A methionine on a strand, with helices close by, marks this site on the target, a Bacteroidota Lrp/AsnC family transcriptional regulator (regulator for asnA, asnC and gidA).

Target: MYDLYLKKSRNNKTMEETQLDDLDYKIIKHLQSDGRMSFTEIAEDLDVAVSTIRNRYNRIIDEKILRIIGRAEPQKLGLNSYVRVMLAVKPAKKINSVIDTIKDYPEISFLAITSGKFNIELNLMCKNNNALLKRIDAINNTEGVEELQITMYLDVLKWGQ

Starting minibinder: SDEDVEDPFPVDRDLTEEEMQEVIEAAEEVYGPELVAEQMEVASEEESYPEIVKFLAKVINLISAMAKGGMKNANVTLEVAQ

Predicted structure:
């Protein structure tokens, strides 16, 4: 049990945990494998009524336990400049304001707070180097950002789930 | 607009042999020949030589754009991405 062990119950997180049963997990697993799987197919595989699958699915989506998305191949959409950027933000208290400034940039495909001198990591996907430069410059000019380290991806062999 | 920076190397088509040599020389100027050779050897497990050199061209183009934009506190590292 970690430092925030009861935060979840105070914010209704305990109720979400107690609402997932074995059937819910099996539905989630099916949809993680194929997000377009029909309720009928899932119901047949699990030997359960379609209405039961639909009701469980709706709750799972409404409670934000599962999100169904489509992930396109970026280079086929013309996104040919893809980098990892690590930011050194000082003082550490400015990390949240930097995040708030940049988090909605559409070119960001990943954004995280990390330990170490470089304490924010993000990925940018842009059409070309000019678009990439504009966004890097905007990030660099954000108050608190002292240093950037940029790594260009040669190839992406597996996308996150 | 002053924001657009012309890339020194094309990346939307195949490089000629002369262009590939120019890219290698530019990368060696920035990173030194040992690092360039090491990264090309690692990358050869994934890509053909012309594609590896095109990747280096993209790196050099970005460095050029950042230099022309006056960006002094940023560094582009050379390593194979995951």
């Amino acid at each position: 049990m970690y430092d925030l062990y009861l935060k979840k119950s105070r914010n209704n997180k305990t109720m979400e945990e107690t609402q997932l049963d074995d059937l819910d997990y099996k539905i989630i697993k099916h949809l993680q494998s194929d997000g377009r799987m029909s309720f009928t197919e899932i119901a047949e595989d699990l030997d359960v009524a379609v209405s039961t699958i639909r009701n469980r699915y709706n709750r799972i989506i409404d409670e934000k336990i599962l999100r169904i998305i489509g992930r396109a191949e970026p280079q086929k959409l013309g996104l040919n400049s893809y980098v990892r950027v690590m930011l050194a933000v000082k003082p550490a208290k400015k990390i949240n304001s930097v995040i708030d400034t940049i988090k909605d940039y559409p070119e960001i495909s990943f954004l995280a707070i990390t330990s170490g001198k470089f304490n924010i990591e993000l990925n940018l996907m842009c059409k070309n180097n000019n678009a990439l430069l504009k966004r890097i410059d905007a990030i660099n000019n954000t108050e608190g950002v002292e240093e950037l380290q940029i790594t260009m991806y040669l190839d992406v062999l597996k996308w996150g789930q | 607009s002053d924001e657009d920076v012309e890339d020194p190397f094309p990346v939307d088509r195949d490089l000629t042999e002369e262009e590939m040599q120019e890219v290698i020389e530019a990368a060696e100027e920035v990173y030194g020949p040992e690092l360039v050779a090491e990264q090309m050897e690692v990358a050869s497990e994934e890509e053909s030589y012309p594609e590896i050199v095109k990747f280096l061209a993209k790196v050099i183009n970005l460095i050029s754009a950042m230099a022309k934009g006056g960006m002094k506190n940023a560094n582009v590292t050379l390593e194979v991405a995951q």

That methionine is the target's Met152. The binder's third helix covers it, while the binder's strand pairs with the target's Leu148 and Ile150. The binder has 82 residues, so any higher number belongs to the target. Every structure here, and every verdict on whether binding rises, falls or holds, comes from computation rather than measurement. Each mutant is compared with the baseline, the best design so far.

Problem: Ala74, on the binder's strand, only grazes the target's Leu148 and Ile150. What does A74Y do?

Solution: Predicted binding is about the same, and the baseline stays. The tyrosine merely brushes Leu148, and binder Asn73 loses its hydrogen bonds to Asn140 and Glu146.

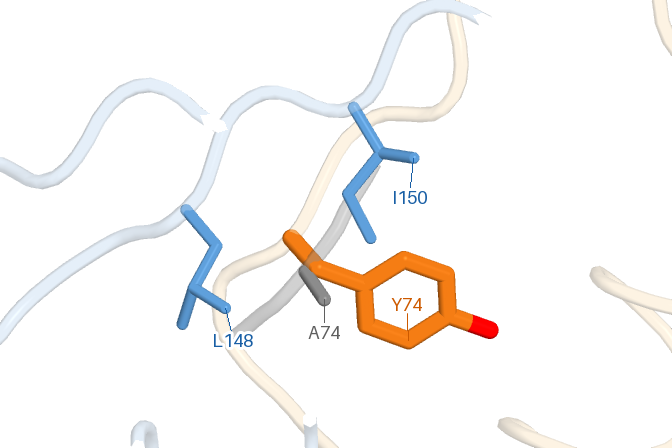
A74Y beside Leu148 and Ile150, with the old side chain gray, the new one orange and target residues blue. Here and below, any dashes link polar atoms that lie close in one sampled model; the text follows the consensus of the predictions, so the two can differ.

Problem: Suppose that alanine instead undergoes A74I, along with V80L at a loop position lacking steady target contact. What follows?

Solution: Neither gain nor loss is predicted. Ile74 rests against Asn140, Leu148 and Ile150, and binder Leu80 reaches Leu154. The same Asn73 bonds disappear, perhaps cancelling the added packing.

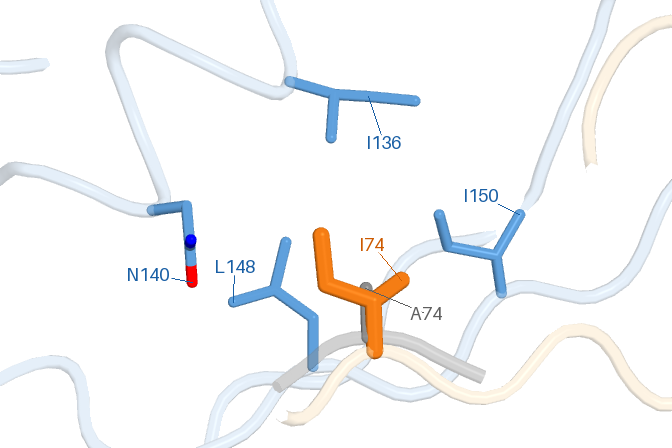
A74I with target Ile136, Asn140, Leu148 and Ile150.

Problem: E3W alters a loop residue with no lasting partner, and F55I replaces a third-helix ring lying on Met152, Tyr153 and Leu154. How does this mutant fare?

Solution: It shows a predicted loss. The binder cannot be placed reliably, so its new contacts are unknown. Removing the broad aromatic face is a plausible cause, though the tryptophan may contribute.

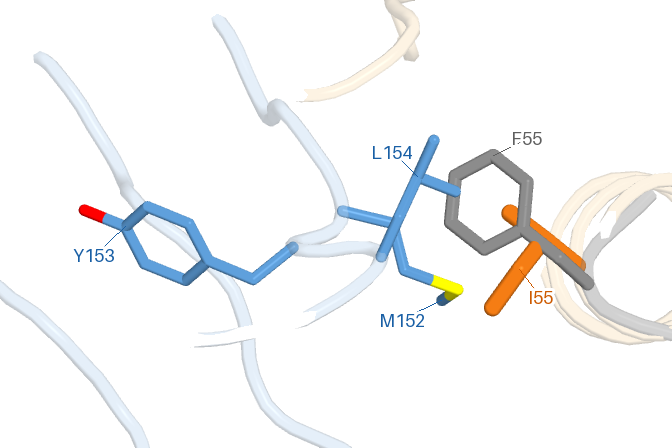
F55I with target Met152, Tyr153 and Leu154.

Problem: The binder's loop residue Met71 touches Ile136 and Asp137, while its strand residue Thr77 contacts Gln149 and hydrogen-bonds to Ile150 and Thr151. What comes of M71E with T77V?

Solution: The prediction hardly moves. Glu71 hydrogen-bonds to Asn140 but sits near the like charge of Asp137. Val77 gives up the hydroxyl's bonds yet keeps the backbone pairing, which may matter more.

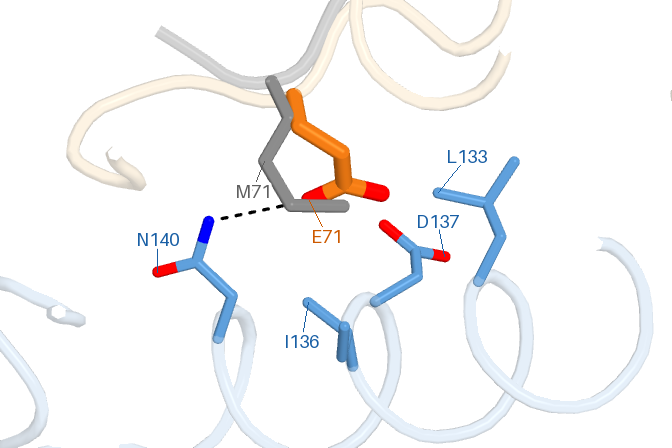
M71E among target Leu133, Ile136, Asp137 and Asn140.

Problem: D7F changes a loop residue that skims Asn129, and F55H changes the ring over Met152, Tyr153 and Leu154. Does anything shift?

Solution: Modelled binding holds level. Phe7 meets Asn129 and Asn130, while His55 keeps Met152 and Leu154 but not Tyr153. A flat ring may suffice at 55, unless Phe7 is compensating.

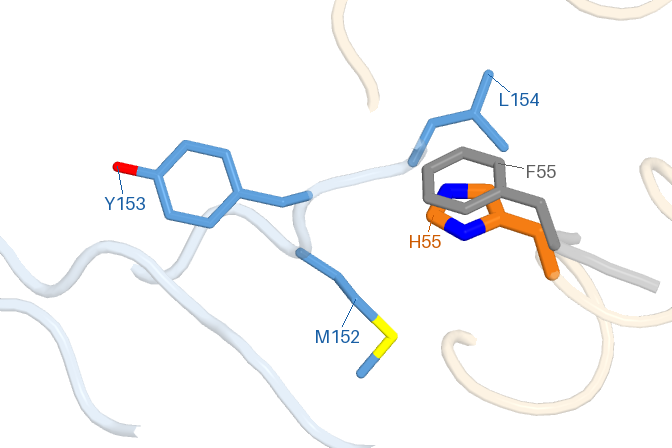
F55H with target Met152, Tyr153 and Leu154.

Problem: Ala65, in the third helix, lightly touches the target's Leu133. What happens with A65R?

Solution: This is a predicted tie. Arg65 lies along Asn129 and hydrogen-bonds to Asn130, but the backbone of binder Val5 loses its own bond to Asn130, apparently an even trade.

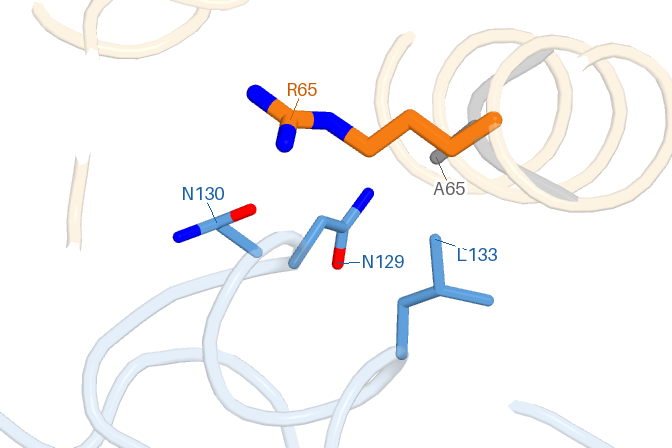
A65R near target Asn129, Asn130 and Leu133.

Problem: In the binder's third helix, Val59 sits against Met152 and Met66 against Ile150. What do V59L and M66H do together?

Solution: A loss is predicted, and the baseline is unchanged. The modelled complex is too uncertain to reveal new contacts. Leucine may crowd Met152, or the polar histidine may be a poor partner for Ile150, but the two effects cannot be separated.

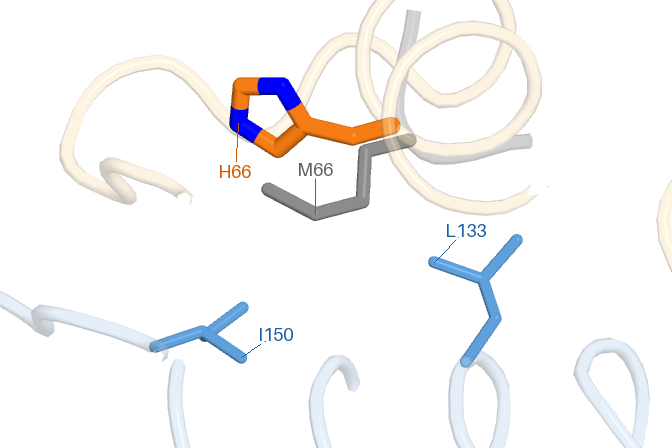
M66H with target Leu133 and Ile150.

Problem: Asp4, in the binder's opening loop, leans on Asn130. What is the effect of D4P?

Solution: No real change is predicted. Proline scarcely reaches Asn130, suggesting that this side-chain contact contributes little.

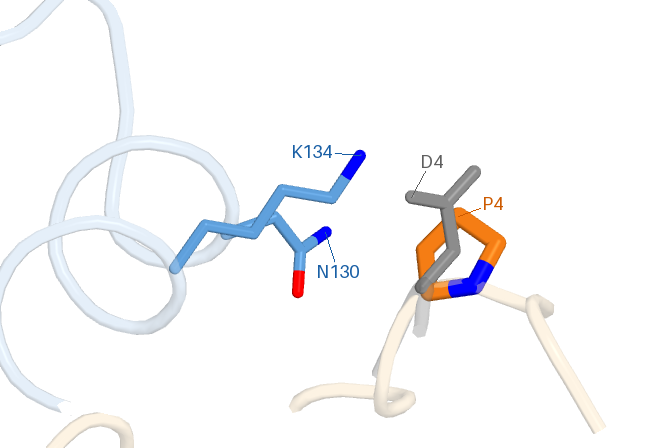
D4P with target Asn130 and Lys134.

Problem: Return to Met71, beside Ile136 and Asp137, and Thr77, bonded to Ile150 and Thr151. How about M71R with T77I?

Solution: Computed binding stays about where it was. Arg71 forms a salt bridge with Asp137, while Ile77 keeps the backbone pairing without the hydroxyl's bonds. Binder Val76 leaves Ile150, so these changes may offset one another.

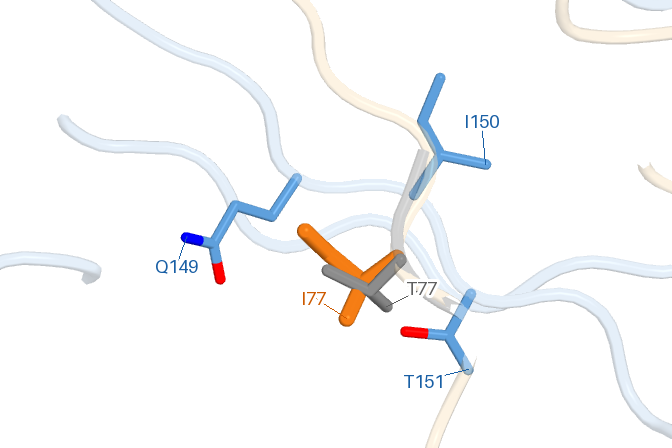
T77I alongside target Gln149, Ile150 and Thr151.

Problem: A65G removes the third-helix methyl group that grazes Leu133. What would you expect?

Solution: A predicted gain makes this mutant the baseline. Glycine itself hardly meets Leu133, but binder Leu62 now packs there, while Met71 leaves Ile136. The helix may settle differently without the methyl, although the tolerated arginine argues against a simple size rule.

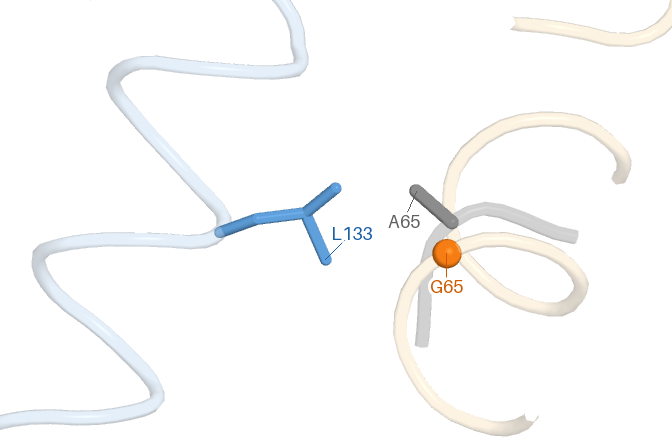
A65G beside target Leu133.

Problem: In the binder, helical Val59 rests on Met152, and loop residue Asn73 hydrogen-bonds to Asn140 and the backbones of Glu146 and Leu148. Where do V59I and N73Y lead?

Solution: The predicted loss is large, and no trustworthy bound arrangement emerges. Tyrosine may not fit the asparagine's polar niche, or isoleucine may crowd Met152. Earlier mutants shed two Asn73 bonds without a predicted penalty, so those bonds alone seem an insufficient explanation.

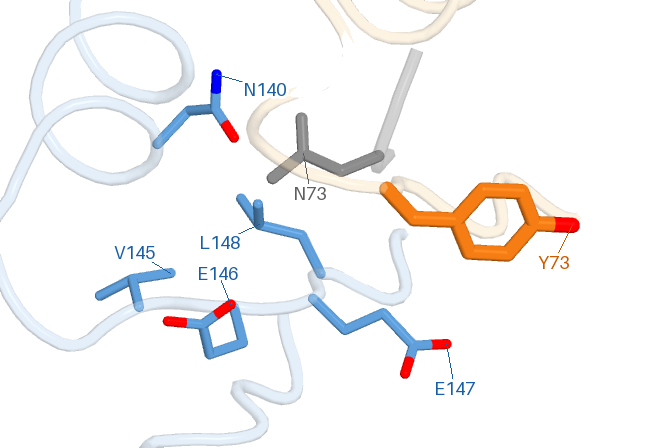
N73Y with target Asn140 and Val145 through Leu148.

Problem: E47H replaces a loop carboxylate near the target's acidic Asp155, and M66L replaces a third-helix residue touching Leu133 and Ile150. What is the result?

Solution: The pair brings a predicted gain, and both mutations are kept. His47 hydrogen-bonds to Asp155 and contacts Leu154, Leu66 retains only Leu133, and Met71 regains Ile136. Exchanging charge repulsion for a hydrogen bond is a likely benefit, though neither mutation is tested alone.

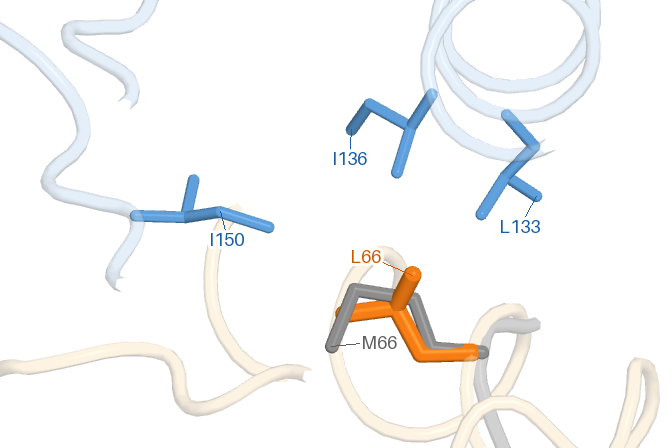
M66L among target Leu133, Ile136 and Ile150.

Problem: On the binder's strand, Asn75 pairs with the backbones of Leu148 and Ile150, and Thr77 bonds to Ile150 and Thr151. What do N75T and T77L do?

Solution: Both enter the baseline with a predicted gain. Backbone pairing survives, the old hydroxyl's bonds go, and His47 now also lies against Asp155. The contacts do not clearly explain the result, though threonine's preference for strands may help at 75.

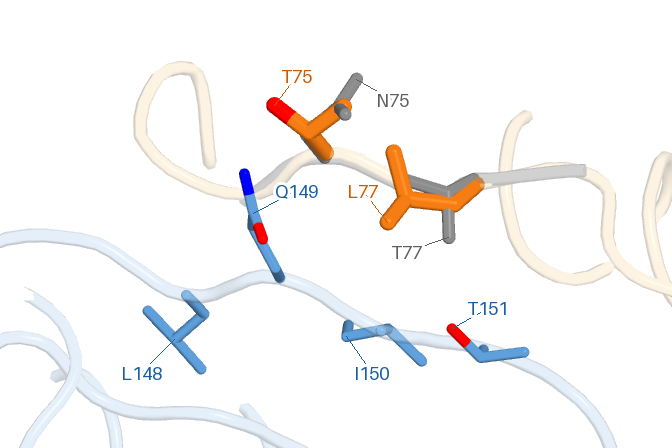
T77L and N75T opposite target Leu148 through Thr151.

Problem: Val5, in the opening loop, hydrogen-bonds through its backbone to Asn130. Does V5N matter?

Solution: It does, as a predicted loss. Asn5 has no stable partner, binder Asp4 loses Asn130 and a salt bridge to Lys134, and binder Asn61 loses its bond to Asn129. Valine probably helps hold the loop in position.

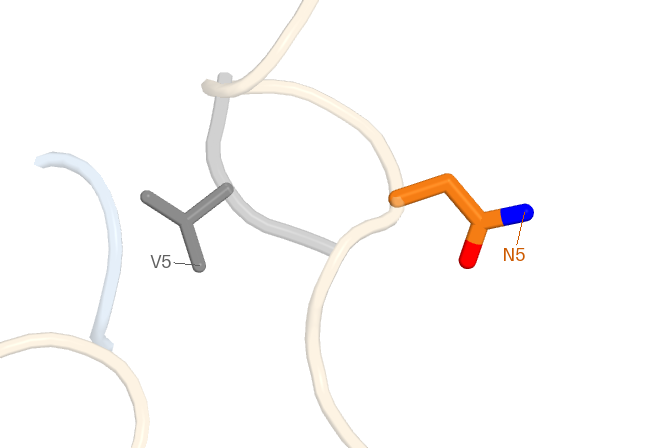
V5N, with the old binder laid onto the new pose and no target residue close enough to draw.

Problem: Neither Glu46 in the second helix nor Gly69 in the third steadily contacts the target in this baseline. What about E46R with G69K?

Solution: A gain is predicted, and both carry forward. Arg46 reaches Leu157 and Lys69 reaches Leu133, presumably using the hydrocarbon stretches of their side chains. Positive charge may also suit a surface bearing Asp137 and Asp155, but the credit cannot be divided.

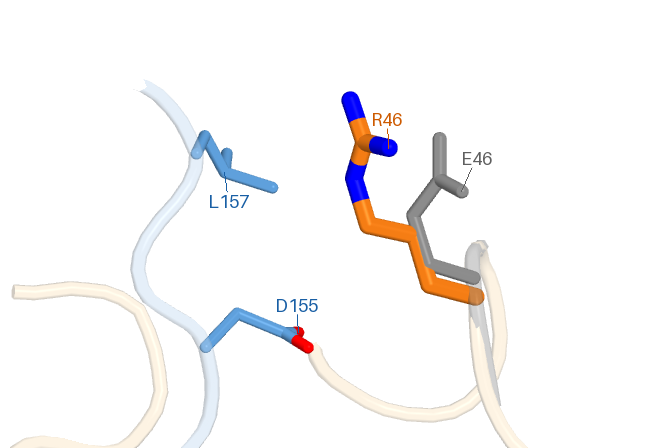
E46R near target Asp155 and Leu157.

Problem: In the third helix, Lys58 lies on Met152 and hydrogen-bonds to the backbone of target Asn80, while Gly65 just brushes Leu133. How do K58Q and G65W fare?

Solution: Together they give a predicted loss. Gln58 keeps Met152 but lacks the hydrogen bond. Trp65 covers Leu133, yet the opening loop loses contacts with Asn129 and Asn130. The missing bond or the bulky ring could be responsible.

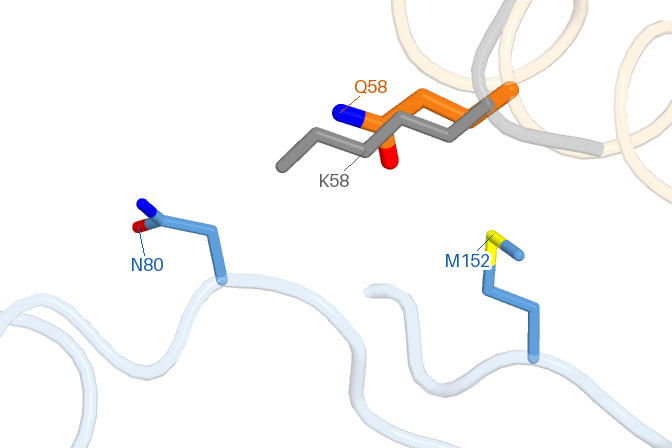
K58Q with target Asn80 and Met152.

Problem: Loop residue Asp4 touches Asn130, and third-helix Asn61 bonds through its backbone to Asn129. What follows from D4H with N61A?

Solution: The outcome is a predicted loss, so the baseline stands. His4 adds a hydrogen bond to Asn130, but Ala61 only skims Asn129, and binder Asp7 stops packing there. The looser hold on Asn129 may outweigh the new bond.

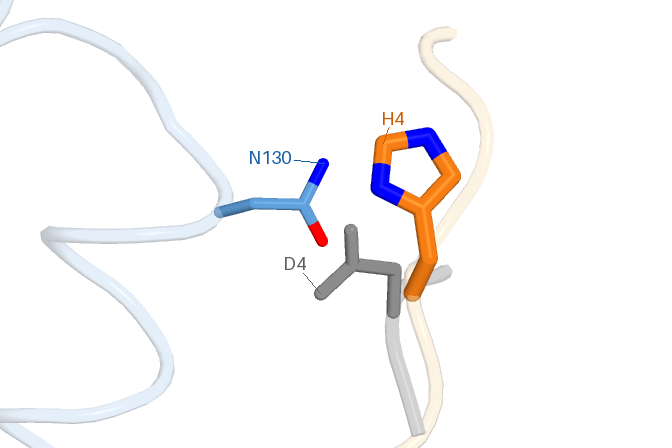
D4H beside target Asn130.

The best design carries E46R, E47H, A65G, M66L, G69K, N75T and T77L. It shows a large predicted gain over the start, and its interface is modelled with confidence.

Final design: SDEDVEDPFPVDRDLTEEEMQEVIEAAEEVYGPELVAEQMEVASERHSYPEIVKFLAKVINLISGLAKKGMKNATVLLEVAQ

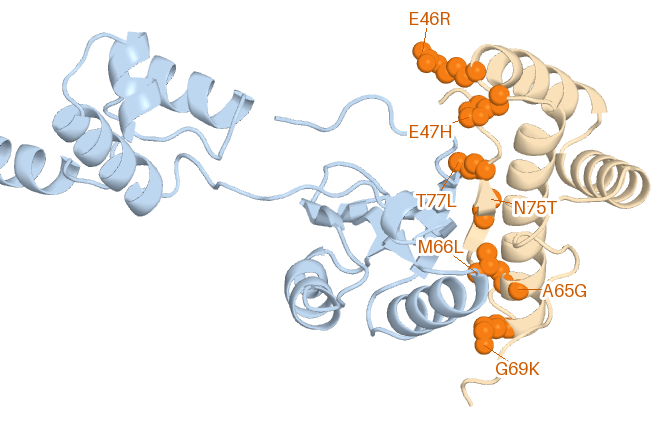
The final complex, with the target pale blue, the binder pale orange and side chains that differ from the start as orange spheres.

What, then, does this target want? The predictions favor a binder strand whose backbone pairs with Leu148 and Ile150, with threonine at 75, leucine at 77 and Asn73 leading into it. They favor a helix that surrounds Met152 with a ring at 55, Lys58, Val59 and Leu62, and that meets Leu133 with Gly65, Leu66 and Lys69. Near Asp155 and Leu157, they prefer designs with arginine at 46 and histidine at 47 to those with glutamates.

They disfavor asparagine in place of Val5, whose loop holds Asn129 and Asn130. The other warnings come from paired mutations and are less certain: avoid removing the ring at 55, putting tryptophan at 65 or tyrosine at 73, enlarging Val59, placing histidine at 66, or giving up Lys58 or Asn61.